# Mutating a two-helix minibinder against a DnaA-like protein

A phenylalanine sat near the end of an early helix in the target, a DnaA-like protein from Sphingobacterium, offering its aromatic ring to a binder. Around it lay a mostly helical site with aliphatic side chains, a tyrosine and several charges. The starting design was a 63-residue minibinder that laid two helices across this surface.

Target sequence: MEKFILKLAQKFNPQIPFDDYRSALTSQKLDESIVKSIYNKIKPDPKKYNSEILFTASVLLLFSPKSILLSEKVENGICFTIKKNLGINQQSASYRIKVAREVYQVDKVFKAQVDGIVKEVCNE

Starting binder: MRRSSSRVRKAAKAMLSSLREALEYLEDRLSDPSISPEARAVLESLISKIESLIEFLENRYFN

All structures and outcomes here came from model predictions, and none from an experiment. A script chose the mutations, and each mutant was compared with the parent, meaning the best design up to that point.

## R7→S/R60→E

The binder's R7, in helix 1, packed against the target's D20 and formed a salt bridge with it. Its R60, in helix 2, hydrogen-bonded to the backbone of target T26. Predicted binding after R7→S/R60→E was far worse than the parent's.

The model could not place this mutant with confidence. Serine cannot form a salt bridge and glutamate cannot donate a hydrogen bond, so either mutation could have been responsible.

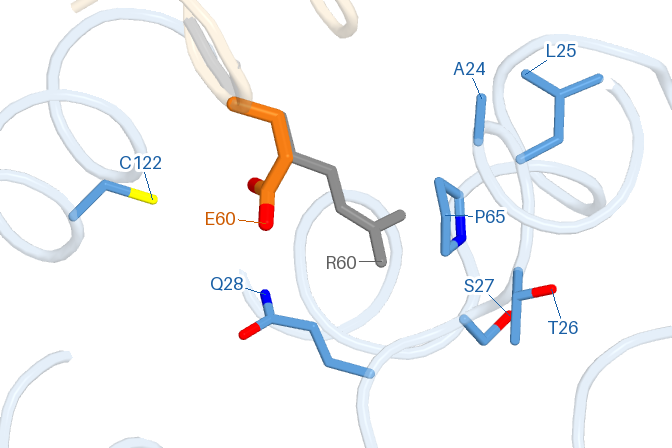
R60→E laid onto the parent's pose, with the old side chain in gray, the new one in orange and target residues, including T26, S27 and Q28, in blue. In every panel, a dashed line is a polar contact in that particular model; the text goes by what most predictions agree on, which may be fewer bonds.

## A11→L

The binder's A11, in helix 1, rested against the target's D20 and Y21. The mutation to leucine weakened predicted affinity.

Leucine touched only D20, and the binder's R7 and V8 lost packing against the target. The larger side chain probably kept this stretch of helix from sitting close.

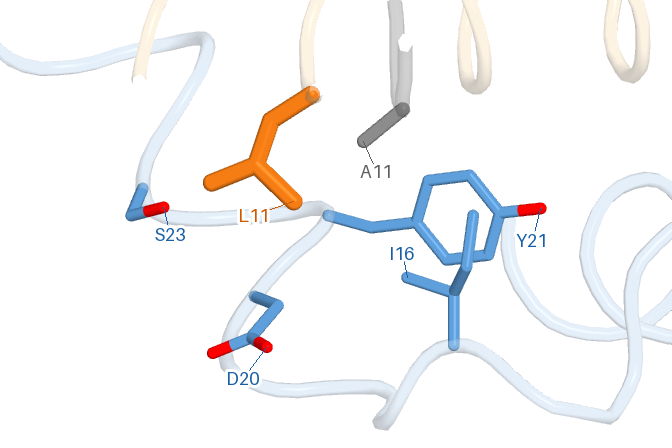
A11→L beside the target's I16, D20, Y21 and S23.

## A11→K/S18→V

This mutant put lysine at binder position 11, facing the target's D20 and Y21, and valine in place of S18, which touched target F12. It was predicted to bind far worse.

No reliable pose emerged. Crowding at position 11 would fit the leucine result, though the branched valine may also have interfered.

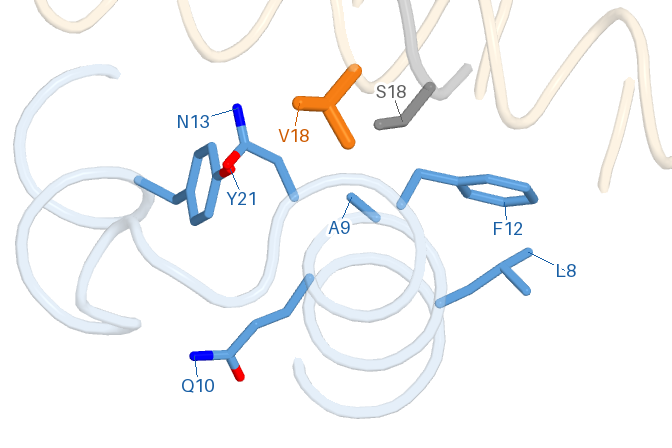
S18→V among the target's L8, A9, F12, N13 and Y21.

## L53→I

The binder's L53, in helix 2, packed against the target's I5. Given L53→I, the mutant was expected to roughly equal the parent, which stayed in place.

Isoleucine kept I5 and reached target L69 and L70, while the binder's V8 and A11 lost contacts. This greasy patch apparently accepted either isomer.

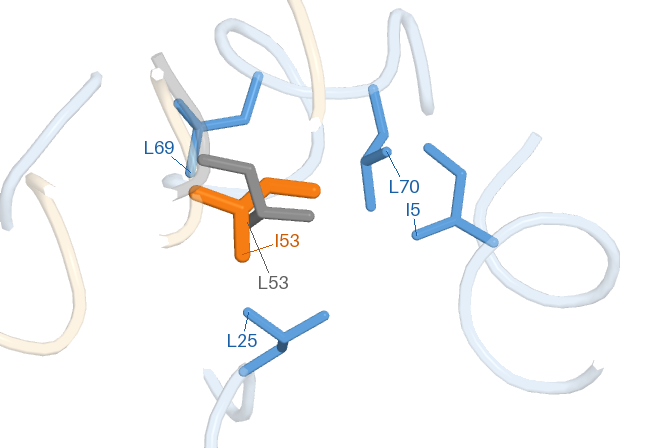
L53→I near the target's I5, L25, L69 and L70.

## V8→T/Y61→F

The binder's V8 lay against the target's S23 and A24. Y61, at the end of helix 2, also covered A24 and hydrogen-bonded to its backbone. Following V8→T/Y61→F, the target was predicted to be bound about as well as before, and the pair was not kept.

Threonine only grazed S23 and A24. Phenylalanine gave up the hydrogen bond but still packed on A24, suggesting that the ring mattered more than the hydroxyl.

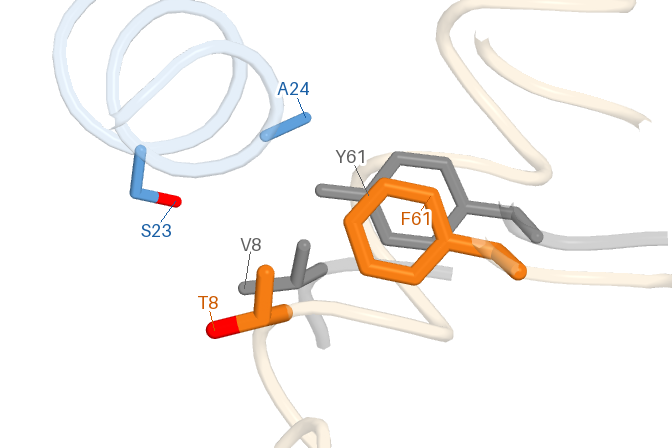
V8→T/Y61→F around the target's S23 and A24.

## E21→D

The binder's E21, in helix 1, leaned on the target's F12. For predicted binding, shortening it to aspartate made little difference, and glutamate stayed.

Aspartate still touched the ring, so the extra methylene seemed dispensable.

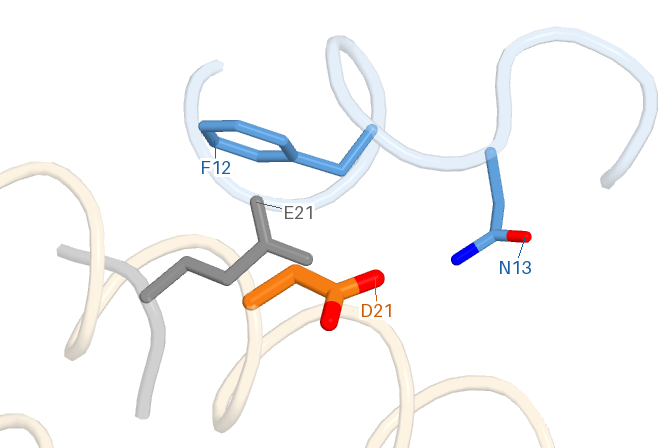
E21→D next to the target's F12 and N13.

## R7→E/F56→M

The binder's R7 paired with the target's D20, while F56, in helix 2, packed against target P65 and L69. Computed binding after R7→E/F56→M fell far below the parent's.

The mutant had no dependable pose. Glutamate would bring a like charge toward D20, and methionine would replace a flat ring with a flexible chain. Their effects could not be separated.

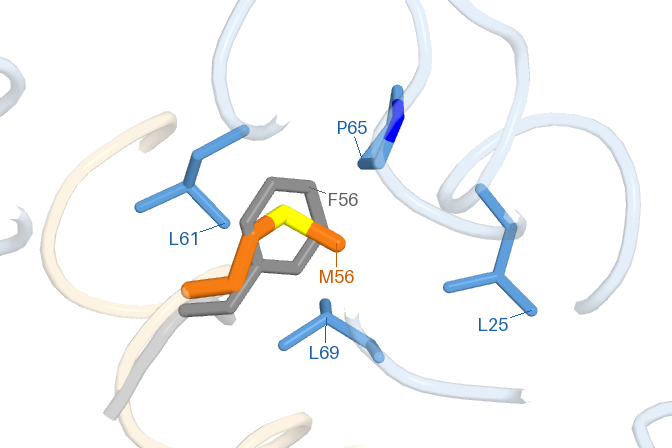
F56→M with the target's L25, L61, P65 and L69.

## A14→K

The binder's A14, in helix 1, sat against the target's N13 and Y21. The mutation to lysine lowered predicted affinity.

Lysine touched target I16 instead, and the binder's R7 and V8 lost packing. A long, charged side chain probably fitted poorly where a methyl group had nestled against the tyrosine.

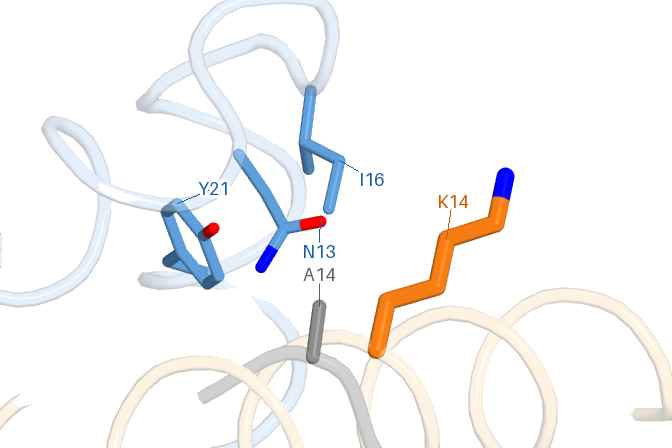
A14→K beside the target's N13, I16 and Y21.

## S31→K/Y61→G

The binder's S31, in helix 1, had no consistent contact with the target, whereas Y61 packed on and hydrogen-bonded to target A24. The S31→K/Y61→G mutant probably bound worse, according to the model.

Neither new residue made steady contact, and the binder's R60 lost its hydrogen bond to target T26. Glycine was the likelier cause, since it removed the ring and can loosen a helix, but it was not tested alone.

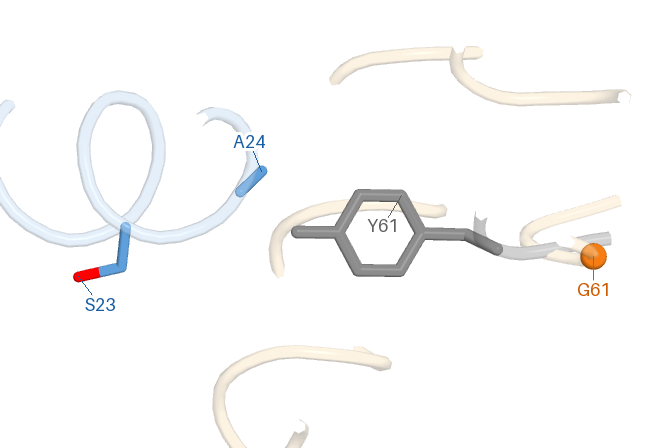
Y61→G near the target's S23 and A24.

## L53→M

Here the binder's L53, which packed on target I5, became methionine. The mutant was expected to fall short of the parent.

Methionine touched the target's I5 and L70, while the binder's R7 and V8 lost packing. The local contacts did not explain the decline, although the tolerance for isoleucine hinted at a preference for compact, branched side chains.

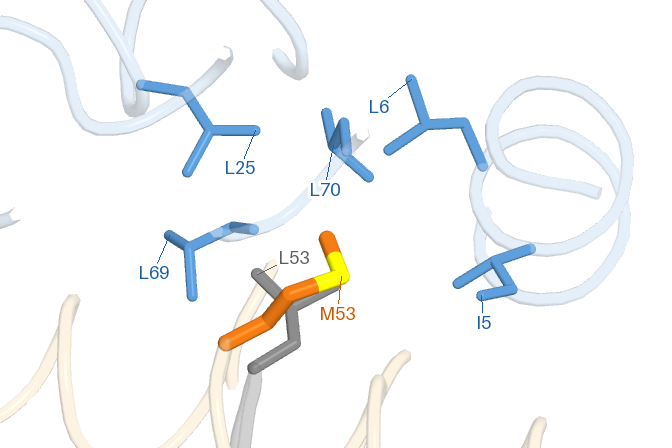
L53→M among the target's I5, L25, L69 and L70.

## L46→S

The binder's L46, in helix 2, packed against the target's M1. Following L46→S, the target was predicted to be bound less well than by the parent.

Serine merely brushed target M1, F4 and I5, and the binder's R7 and V8 again lost packing. A small polar residue was probably poor cover for this hydrophobic patch.

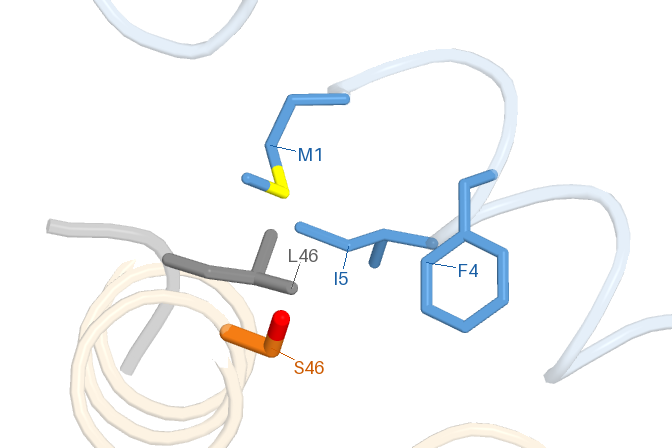
L46→S facing the target's M1, F4 and I5.

## S18→A/Y25→E

Both positions lay in the binder's helix 1, where S18 touched target F12 and Y25 made no steady contact. For predicted binding, S18→A/Y25→E was highly beneficial, and this mutant became the parent.

Alanine packed against the target's L8 as well as F12. The binder's S17 also met F12, and its K10 reached target I16, while E25 still had no lasting contact. Alanine favors helices and has no hydroxyl to bury, which plausibly suited this nonpolar spot, but neither mutation was tested separately.

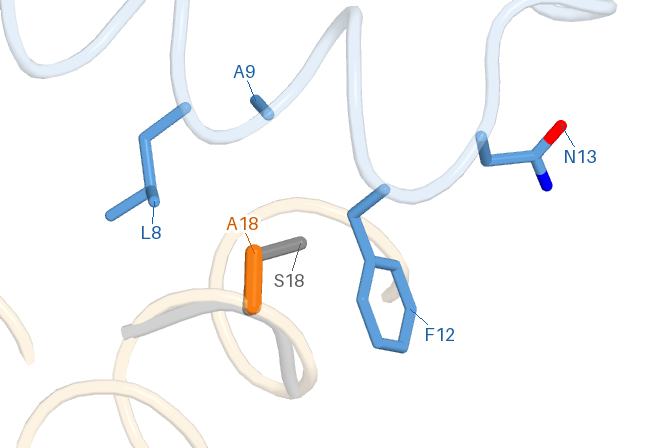
S18→A with the target's L8, A9, F12 and N13.

## N59→I

In the new parent, the binder's N59, late in helix 2, only grazed the target's K119. Predicted binding after N59→I was better than the parent's, and the mutation was carried forward with S18→A/Y25→E.

Isoleucine packed against target D115 and K119, and the binder's K49 traded packing for a hydrogen bond with target Q105. Charged residues have nonpolar carbons beneath their tips, and isoleucine probably covered these better than asparagine had.

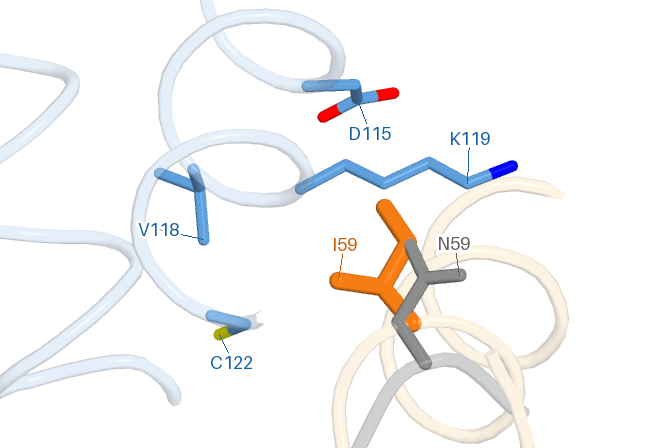
N59→I beside the target's D115, V118, K119 and C122.

## A12→F

The binder's A12, in helix 1, made only glancing contact with the target's A24. The mutation to phenylalanine sharply weakened predicted affinity.

The ring engaged A24 no better, and the binder's M1, R7 and V8 all lost packing. There was probably no pocket for it, so its bulk may have disturbed the seating of helix 1.

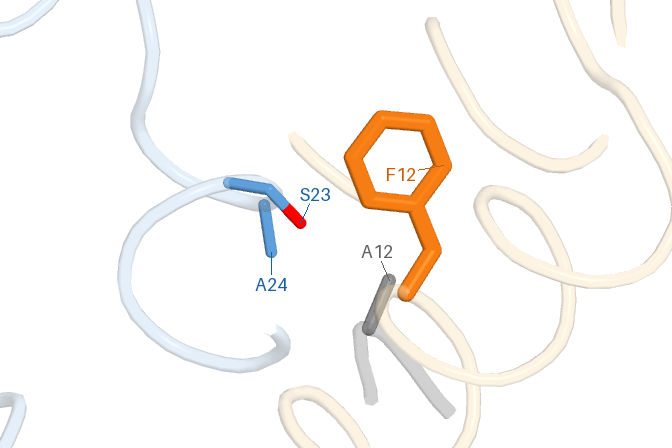
A12→F near the target's S23 and A24.

## R7→N

This mutant changed only the binder's R7, the salt-bridge partner of target D20. It probably bound worse, going by the prediction.

Asparagine scarcely reached D20, and the salt bridge was gone. The result suggested that arginine's length and charge mattered, consistent with both earlier double mutants that replaced it.

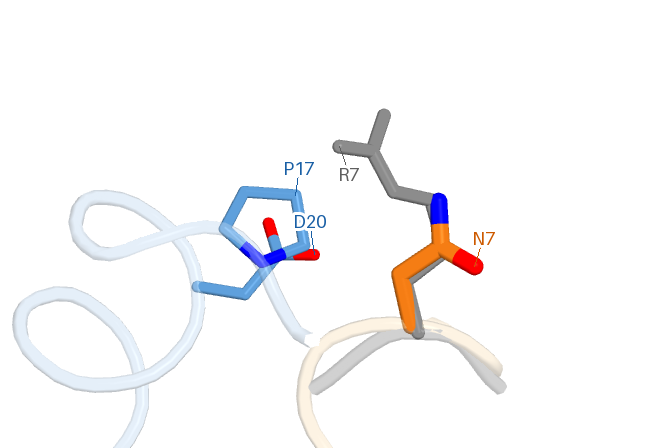
R7→N with the target's P17 and D20.

## S48→R

The binder's S48, in helix 2, lay just within reach of the target's Q105. Given S48→R, the mutant was expected to roughly match the parent, and serine was retained.

Arginine hydrogen-bonded to the backbone of Q105, but the binder's K49 lost its own bond to that residue. The gain and loss may have cancelled.

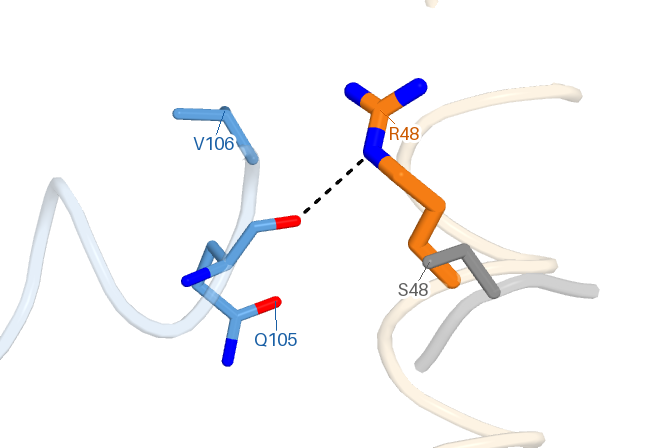
S48→R beside the target's Q105 and V106.

## A12→F/L57→N

The binder's A12 skimmed target A24, and L57, in helix 2, lightly touched target A24 and L25. Following A12→F/L57→N, the target was predicted to be bound far less well.

The model found no convincing pose. A12→F had already been very costly alone, so the effect of a polar residue at 57 remained unclear.

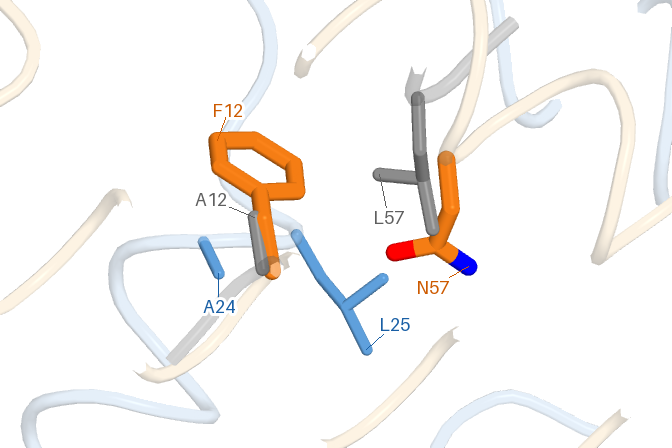
A12→F/L57→N around the target's A24 and L25.

## Y61→Q

The binder's Y61 still covered target A24 and hydrogen-bonded to its backbone. For predicted binding, replacing it with glutamine was very harmful.

Glutamine made no steady contact, and the binder's K49 and N63 lost their hydrogen bonds to target Q105 and N123. Together with the phenylalanine and glycine mutants, this pointed to the aromatic ring as the useful feature.

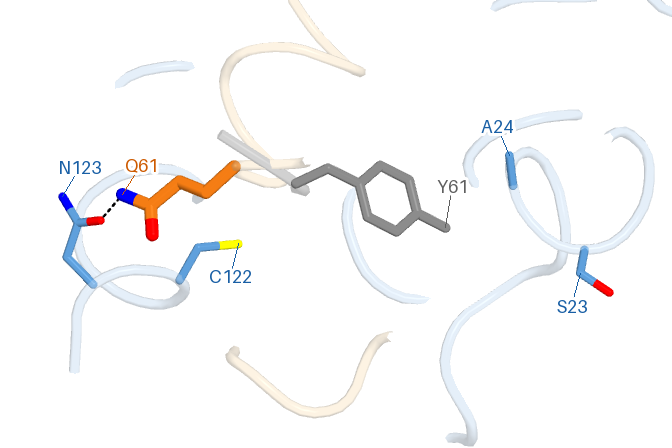
Y61→Q with the target's S23, A24, C122 and N123.

## The final design

The best design carried S18→A/Y25→E/N59→I. It was predicted to bind far better than the starting design, with a confidently modelled interface.

Final binder: MRRSSSRVRKAAKAMLSALREALEELEDRLSDPSISPEARAVLESLISKIESLIEFLEIRYFN

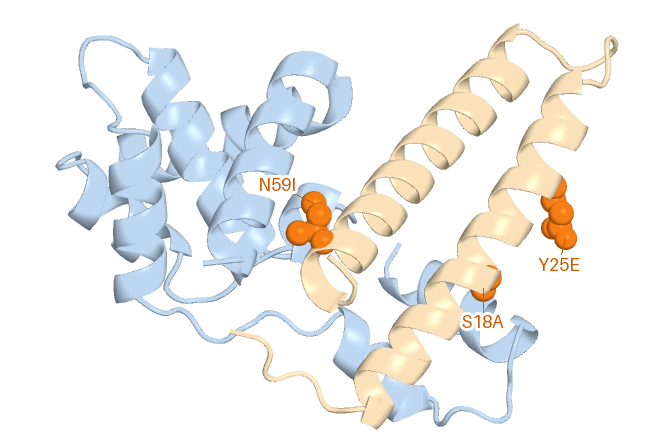
The final complex, with the target in pale blue, the binder in pale orange and the side chains that differ from the start as orange spheres.

## What this target wants

Along the binder's helix 1, the predictions favored arginine at 7, opposite the target's D20, and small residues where the helix ran close to the target. Alanine was preferred at 11, 12 and 14, and alanine at 18, against target L8 and F12, was part of the largest gain, together with glutamate at 25. Binder M15 and L19 supplied hydrophobic packing around target I5, though neither was mutated.

Along helix 2, the predictions favored leucine over serine at 46, leucine or isoleucine at 53, isoleucine at 59 against target D115 and K119, and an aromatic ring at 61 over target A24. Binder F56 and R60 also contacted the target, but were changed only alongside R7, leaving their own importance uncertain.

The changes to avoid, by these predictions, were bulk at 11, 12 or 14, loss of the long positive side chain at 7, serine at 46, methionine at 53 and removal of the ring at 61.